Mutating a minibinder against a Leptospira PF09969 family protein

The starting design is a helical minibinder of 78 residues. Its target is a PF09969 family protein from Leptospira, possibly a single domain of it. All structures here are computed, and the binding changes come from a model assessing those predicted interfaces, not from measurement.

Target sequence: MGKKIWTLREAKEVLPTIIEITSEYYEKCSVLAKELRASIYPENVMETKEAEIADLVQSWSGQMLALGLDVKGLWLVDFDHGKGYYCWTWGEDDVMYEHGYNDGFRSRKLIEKPSEDSDDGNQ

Starting design: MSKAEEIYELLEKHDPDESYEYLKDVIEKIKEIIKDVDEDEREEVKDMLFNIALSLIARPDRNARRLARLLRKLLAEL

Computed backbone of the complex, before any changes:
């Protein structure tokens, strides 16, 4: 079976599932992150909390991969659409950005939509 | 370039094959840059460093985790 190629409609349709899964992992990691930020534990306990975060992120990444997504960073997924990637990260409520195969998150731009009935060439 | 952007770029180019001594050198460069960050930007830079450390913890390679620990220890000193 070949690699999934996404349409924008398919990406938007699956996004609620991605958000629900990611929210659960993000919240668990946020609790651990606050504990690390407080820096009040012995080093071995701090290292255990770091390992717990790593395990949670690996589990999250595995679920994103099982959905057919590319994981490009923490809470960041790409939808391969055949000519590049649609791009989503935690905190965004829609699939709004894209970038080329050789570009990254920082180079992403708003997804262009065809003009519905624009006649730009006749002006 | 802002001080936060300078720090971010030092950390973004991290190579999983880099030596531990190189990672410590990166931390020393960050300490020098932080000295020049004014009080208004200081908490923003600390938050940025912590978020970078979290993303490094999430990576599978040993050097990312070493760098994340160095960053966490740096933040505890600030």
């Amino acid at each position: 079976m070949g690699k999934k190629i996404w349409t924008l409609r398919e990406a938007k349709e699956v996004l609620p599932t991605i958000i629900e899964i990611t929210s659960e992992y993000y919240e668990k990691c946020s609790v651990l992150a606050k504990e690390l930020r407080a820096s009040i534990y012995p080093e071995n306990v701090m290292e255990t909390k770091e390992a717990e975060i790593a395990d949670l992120v690996q589990s999250w990444s595995g679920q994103m991969l099982a959905l057919g997504l590319d994981v490009k960073g923490l809470w960041l997924v790409d939808f391969d659409h055949g000519k590049g990637y649609y791009c989503w990260t935690w905190g965004e409520d829609d699939v709004m950005y894209e970038h080329g195969y050789n570009d990254g998150f920082r180079s992403r731009k708003l997804i262009e939509k065809p003009s519905e009935d624009s006649d730009d060439g006749n002006q | 370039m802002s001080k936060a952007e300078e720090i971010y770029e030092l950390l973004e180019k991290h190579d999983p094959d880099e030596s531990y001594e190189y990672l410590k050198d990166v931390i020393e460069k960050i300490k020098e840059i932080i000295k020049d960050v004014d009080e208004d930007e200081r908490e923003e830079v600390k938050d940025m460093l912590f978020n970078i450390a979290l993303s490094l913890i999430a990576r599978p390679d040993r050097n990312a985790r070493r760098l994340a620990r160095l960053l966490r220890k740096l933040l505890a000193e600030l």

The binder lays its third helix against the target's helices, with Phe50 on target Ala33, Leu36 and Arg37, Leu54 on Ala33, Ile57 on Glu50 and Ile53, and Ala58 on Val57. Binder Asp47 pairs with target Arg37. From the fourth helix, Arg69, Arg72 and Lys73 meet an acidic patch formed by target Glu43, Glu47 and Glu50. In the first helix, Tyr8 and Glu12 reach target Arg106. Every mutation below is in the binder, and each step starts from the working design, the best so far.

Step 1 mutates Leu54 to Val. The variant is predicted to be affinity-lowering. Leucine rests on target Ala33, while the valine version has no reliable docked position. The shorter, beta-branched side chain may fail to reach that surface, and it also suits a helix less well.

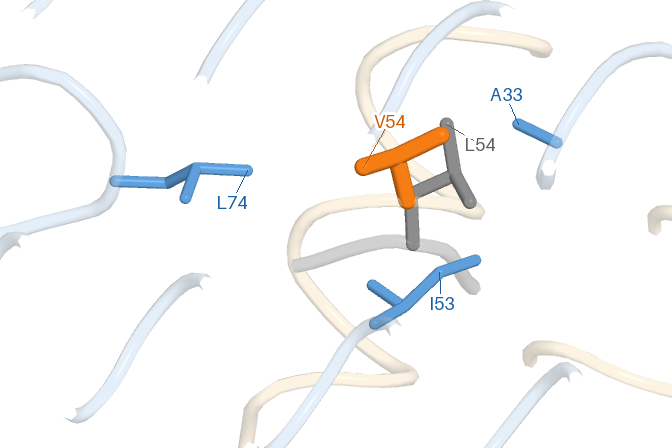
Leu54 to Val near target Ala33, Ile53 and Leu74, with the old side chain gray, the new one orange and target residues blue. Each close-up shows one of several predicted models, with close polar atoms joined by dashes; the description keeps to bonds found in a majority of the models.

Step 2 combines Phe50 to Leu, Leu54 to Thr and Ile57 to Glu. The model expects binding to fall sharply, and it cannot place the binder with confidence. The hydrophobic face of the third helix shrinks and turns more polar, and a negative charge replaces the residue lying against target Glu50. Any of these could contribute.

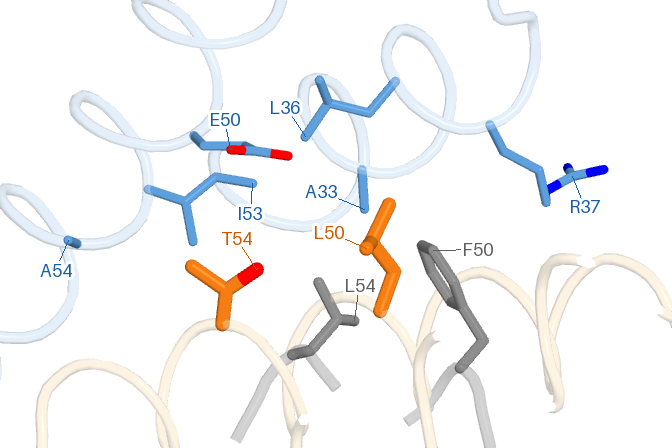
Phe50 to Leu and Leu54 to Thr, with target Ala33, Leu36, Arg37 and Ile53.

Step 3 makes Glu12 to Lys and Arg72 to Ala. Predicted binding comes out weaker than for the working design, and the docking is uncertain. Lysine cannot keep the salt bridge to target Arg106, and alanine cannot keep those to target Glu43 and Glu50. Their separate costs are unknown.

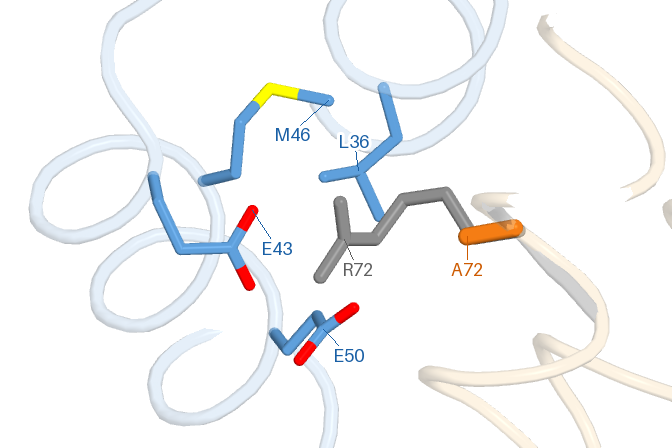
Arg72 to Ala, laid onto the earlier pose, with target Leu36, Glu43, Met46 and Glu50.

Step 4 tries Phe50 to Asp, Ile57 to His and Ala76 to Asn. The model marks this variant as affinity-lowering and finds no dependable pose. Ala76 only grazes target Ser39, so the likelier cause is the polar replacement of Phe50 and Ile57, which cover greasy target side chains such as Leu36 and Ile53.

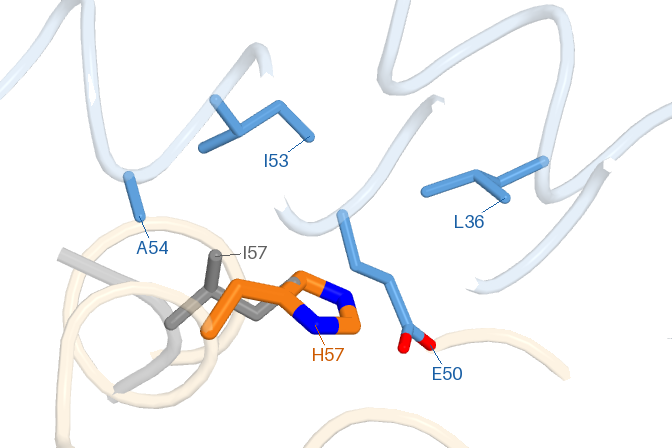
Ile57 to His, with target Leu36, Glu50, Ile53 and Ala54.

Step 5 mutates Lys29 to Glu. The model expects binding to hold. Neither side chain at this second-helix position keeps contact with the target, which probably explains why reversing the charge matters little. The starting sequence remains the working design.

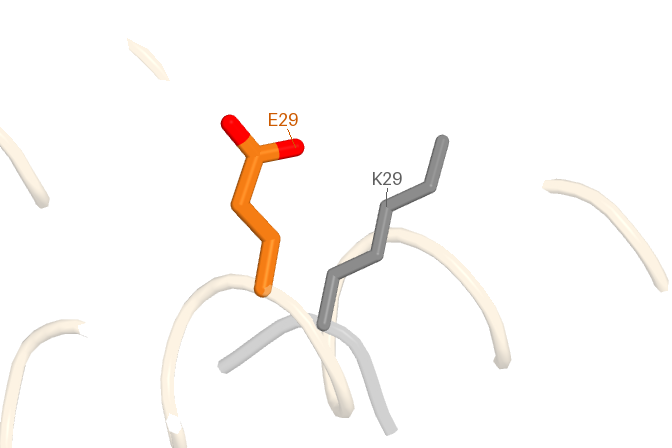
Lys29 to Glu, with no target residue near enough to draw.

Step 6 pairs Ser55 to Met with Ala58 to Thr. Computed binding comes out weaker, and the binder's placement becomes unclear. Ser55 brushes target Leu74 and Ala58 sits against target Val57. Both replacements are bulkier and may hold the helix away from the surface.

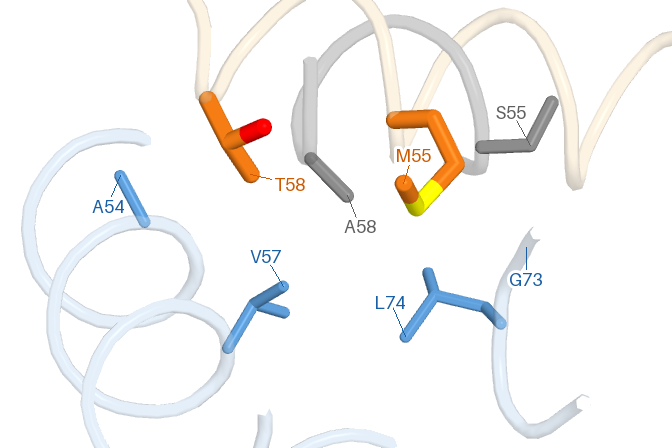
Ala58 to Thr and Ser55 to Met, with target Ala54, Val57, Gly73 and Leu74.

Step 7 makes Tyr8 to Arg and Ala58 to Leu. The prediction is strongly affinity-lowering, with no trustworthy pose. A positive charge replaces the ring that lies on target Arg106, inviting repulsion, and leucine may crowd target Val57. The step does not separate these effects.

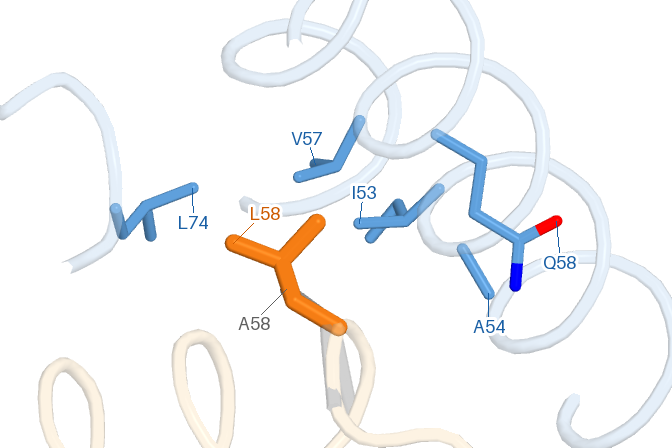
Ala58 to Leu, laid onto the earlier pose, with target Ile53, Ala54, Val57 and Leu74.

Step 8 mutates Arg72 to Leu. The model expects binding to rise. Arginine bridges to target Glu43 and Glu50 and leans on Met46, whereas leucine settles on target Ala33, Leu36 and Arg37 as the binder shifts. Binder Phe50 leaves Leu36 and Arg37 for target Tyr26 and Ser30, binder Asn51 gains a hydrogen bond to target Trp75, and binder Asp47 loses its pairing with Arg37. The new nonpolar packing and hydrogen bond appear to outweigh the lost salt bridges. This becomes the working design.

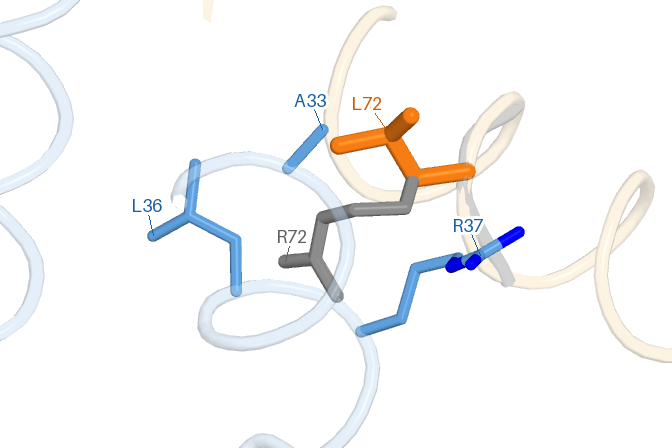
Arg72 to Leu, with the old binder laid onto the new pose, beside target Ala33, Leu36 and Arg37.

Step 9 makes Leu72 to Arg and Leu75 to Tyr. Modelled binding comes out weaker than for the working design. The pose shifts again, with arginine back on target Glu43 and Glu50. Binder Glu43 and Asp47 pair with target Arg37, but Phe50 leaves target Tyr26 and Ser30, and Asn51 loses its hydrogen bond to Trp75. Tyr75 makes no lasting contact. This largely reverses the previous step, suggesting that position 72 governs how the binder sits.

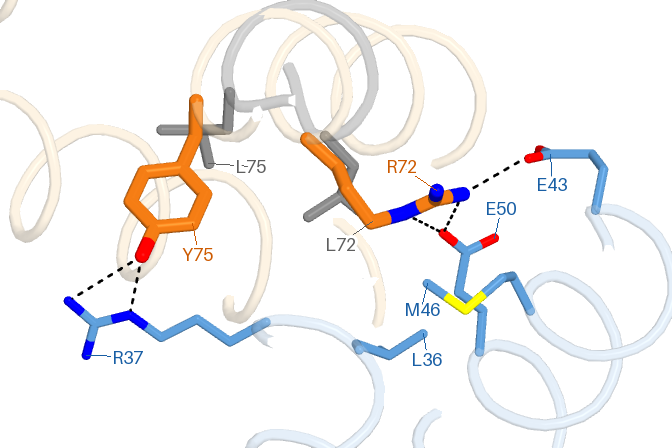
Leu72 to Arg and Leu75 to Tyr, with the old binder laid onto the new pose, near target Leu36, Arg37, Glu43 and Glu50.

Step 10 mutates Asn51 to Phe. It is predicted to be affinity-lowering. Asparagine hydrogen-bonds to target Trp75 and to the backbone of target Leu74. Phenylalanine lies against both residues and Tyr26 but cannot make those bonds, and the added packing apparently does not compensate.

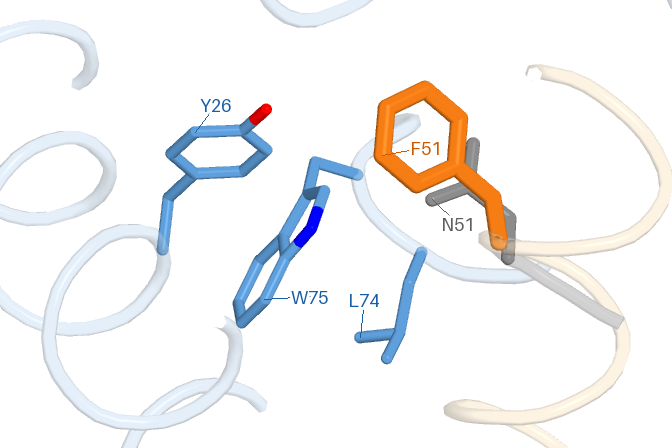
Asn51 to Phe, with target Tyr26, Leu74 and Trp75.

Step 11 mutates Leu72 to Phe. The model expects binding to fall. Both side chains touch target Ala33, Leu36 and Arg37, so the contacts alone do not explain the loss. The rigid, larger ring may simply fit less well.

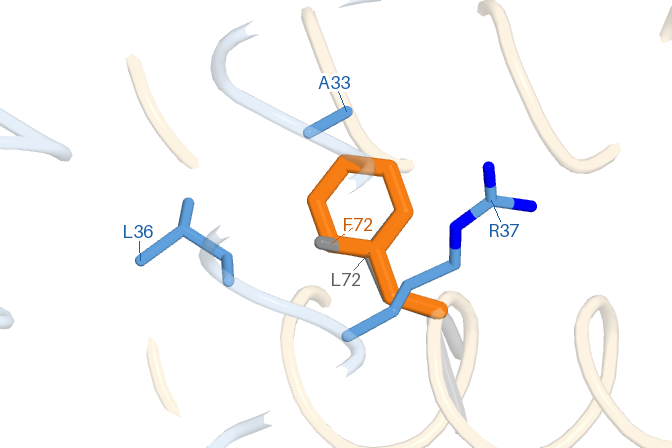
Leu72 to Phe, with target Ala33, Leu36 and Arg37.

Step 12 combines Glu5 to Val and Leu75 to Ile. Predicted binding comes out about equal to the working design. Position 5 loses touch with target Arg106, while binder Glu9 picks up a salt bridge to it, and Ile75 meets target Arg37 more fully than leucine does. These changes may cancel, and neither mutation is kept.

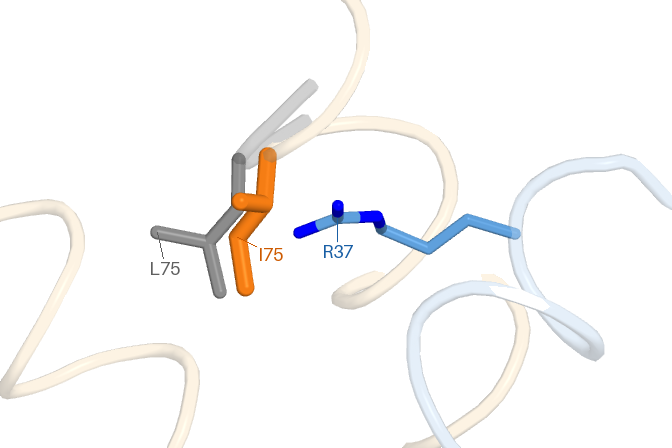
Leu75 to Ile beside target Arg37.

Step 13 makes Glu5 to Asp, Arg65 to Lys and Ala76 to Gly. The model rates the variant as affinity-enhancing. Asp5 forms a salt bridge with target Arg106, where glutamate only rests against it. Positions 65 and 76 skim target Glu50 and Arg37, respectively, both before and after. The salt bridge is a plausible contributor, though no mutation is tested alone. All three enter the working design.

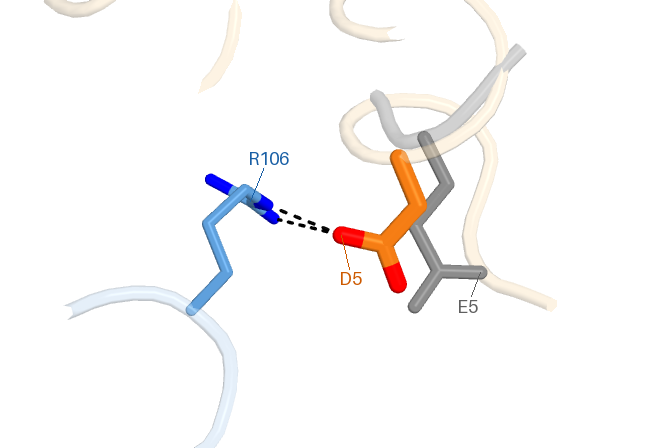
Glu5 to Asp beside target Arg106.

Step 14 mutates Asn51 to Gln. The model expects binding to fall. Glutamine still touches target Leu74 but loses the hydrogen bond to Trp75, and binder Leu54 loses contact with Leu74. The amide is the same, one carbon farther out, so this site seems to need the right reach as well as polarity.

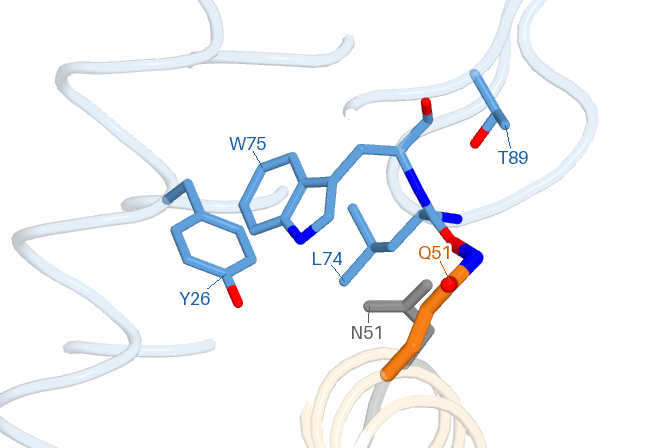
Asn51 to Gln, with target Tyr26, Leu74, Trp75 and Thr89.

Step 15 pairs Phe50 to Met with Arg69 to Gln. Computed binding comes out much weaker. Methionine keeps target Ala33 and touches Arg37 but gives up Tyr26 and Ser30. Glutamine hydrogen-bonds to target Glu50, whereas arginine forms salt bridges to Glu43 and Glu50 and lies on Met46. Binder Leu54 also comes off target Trp75. Packing and charge pairing suffer together, so the loss cannot be assigned to either mutation.

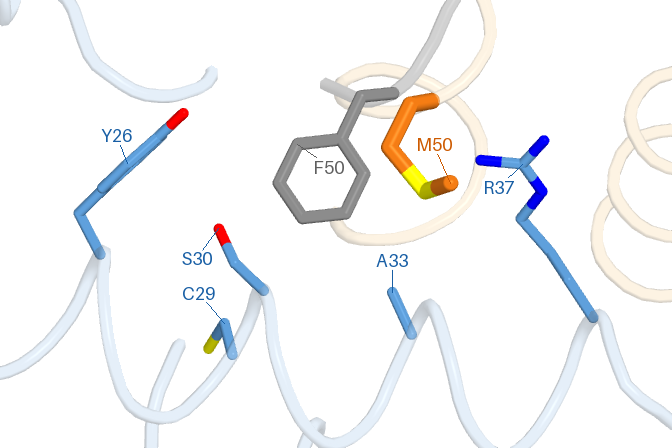
Phe50 to Met, with target Tyr26, Cys29, Ser30, Ala33 and Arg37.

Step 16 makes Leu23 to Gln, in the second helix, and Val37 to Ala, in a loop. The variant is predicted to be affinity-enhancing. Neither position holds a contact with the target before or after, so the interface offers no explanation. Both mutations join the working design.

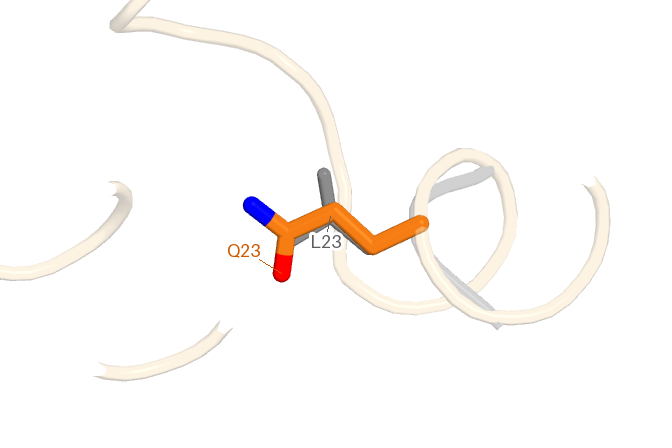
Leu23 to Gln, with no target residue in range.

Step 17 tries Glu6 to Gln and Ile7 to Val. The model expects binding to hold. These are conservative changes at first-helix positions that do not engage the target in either form, and they are not carried forward.

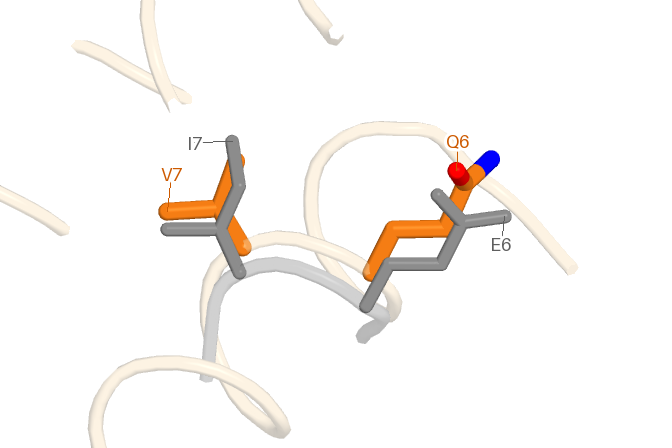
Glu6 to Gln and Ile7 to Val, with no target residue close enough to show.

Step 18 combines Asp5 to Glu, Asn51 to Leu and Ala58 to Met. Predicted binding comes out far weaker. Position 5 lets go of target Arg106. Leu51 only brushes target Leu74 and Trp75, without the hydrogen bond. Met58 meets target Ala54 and Val57 just as alanine does, reaching nothing new. The missing hydrogen bond echoes the other Asn51 variants, but all three mutations may contribute.

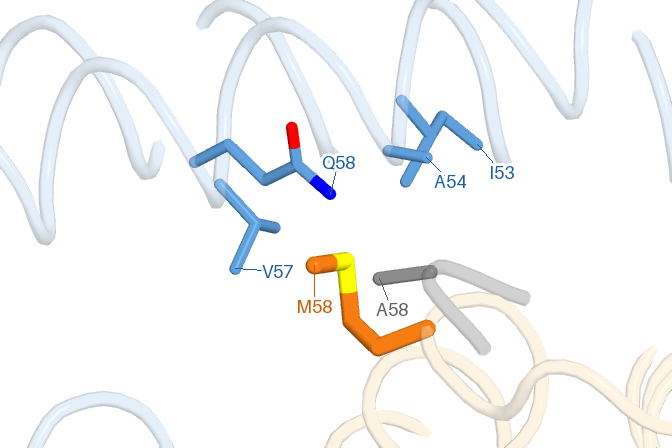
Ala58 to Met, with target Ile53, Ala54, Val57 and Gln58.

The best design overall is the one from step 16, carrying Glu5 to Asp, Leu23 to Gln, Val37 to Ala, Arg65 to Lys, Arg72 to Leu and Ala76 to Gly. Its interface is modelled with confidence, and its predicted binding is far better than that of the starting design.

Final design: MSKADEIYELLEKHDPDESYEYQKDVIEKIKEIIKDADEDEREEVKDMLFNIALSLIARPDRNAKRLARLLLKLLGEL

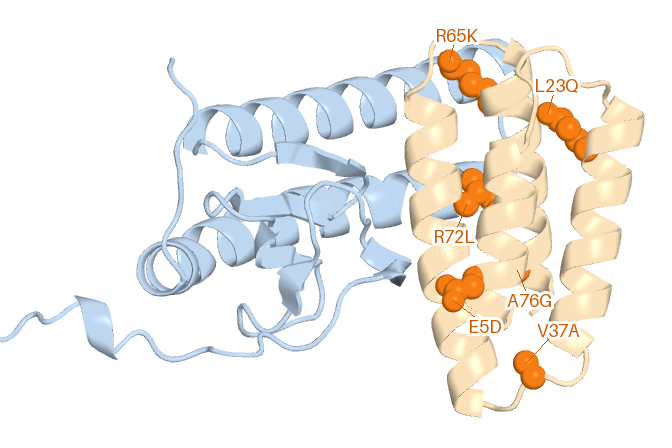
The whole final complex, with the target pale blue, the binder pale orange and side chains that differ from the start as orange spheres.

Against this target, the predictions favor a hydrophobic third-helix face. Binder Phe50 covers target Tyr26, Ser30 and Ala33, Leu54 reaches Cys29, Ile53, Leu74 and Trp75, and Ile57 lies on Glu50 and Ile53. Small Ala58 fits against target Ala54 and Val57. Single mutations give the clearest support to leucine over valine at 54, to leucine over arginine or phenylalanine at 72, beside target Leu36, and to asparagine at 51, whose short amide hydrogen-bonds to target Trp75.

Around that core, the predictions favor complementary charge: binder Arg69 facing target Glu43 and Glu50, with Lys65 alongside, and binder Asp5, Tyr8 and Glu9 around target Arg106. They disfavor smaller or polar residues at 50 and 57, more bulk at 58 and positive charge facing Arg106, although that evidence comes only from combined mutations. They also caution against keeping a salt bridge for its own sake, since at position 72 a leucine that lets the binder settle differently is the better predicted choice.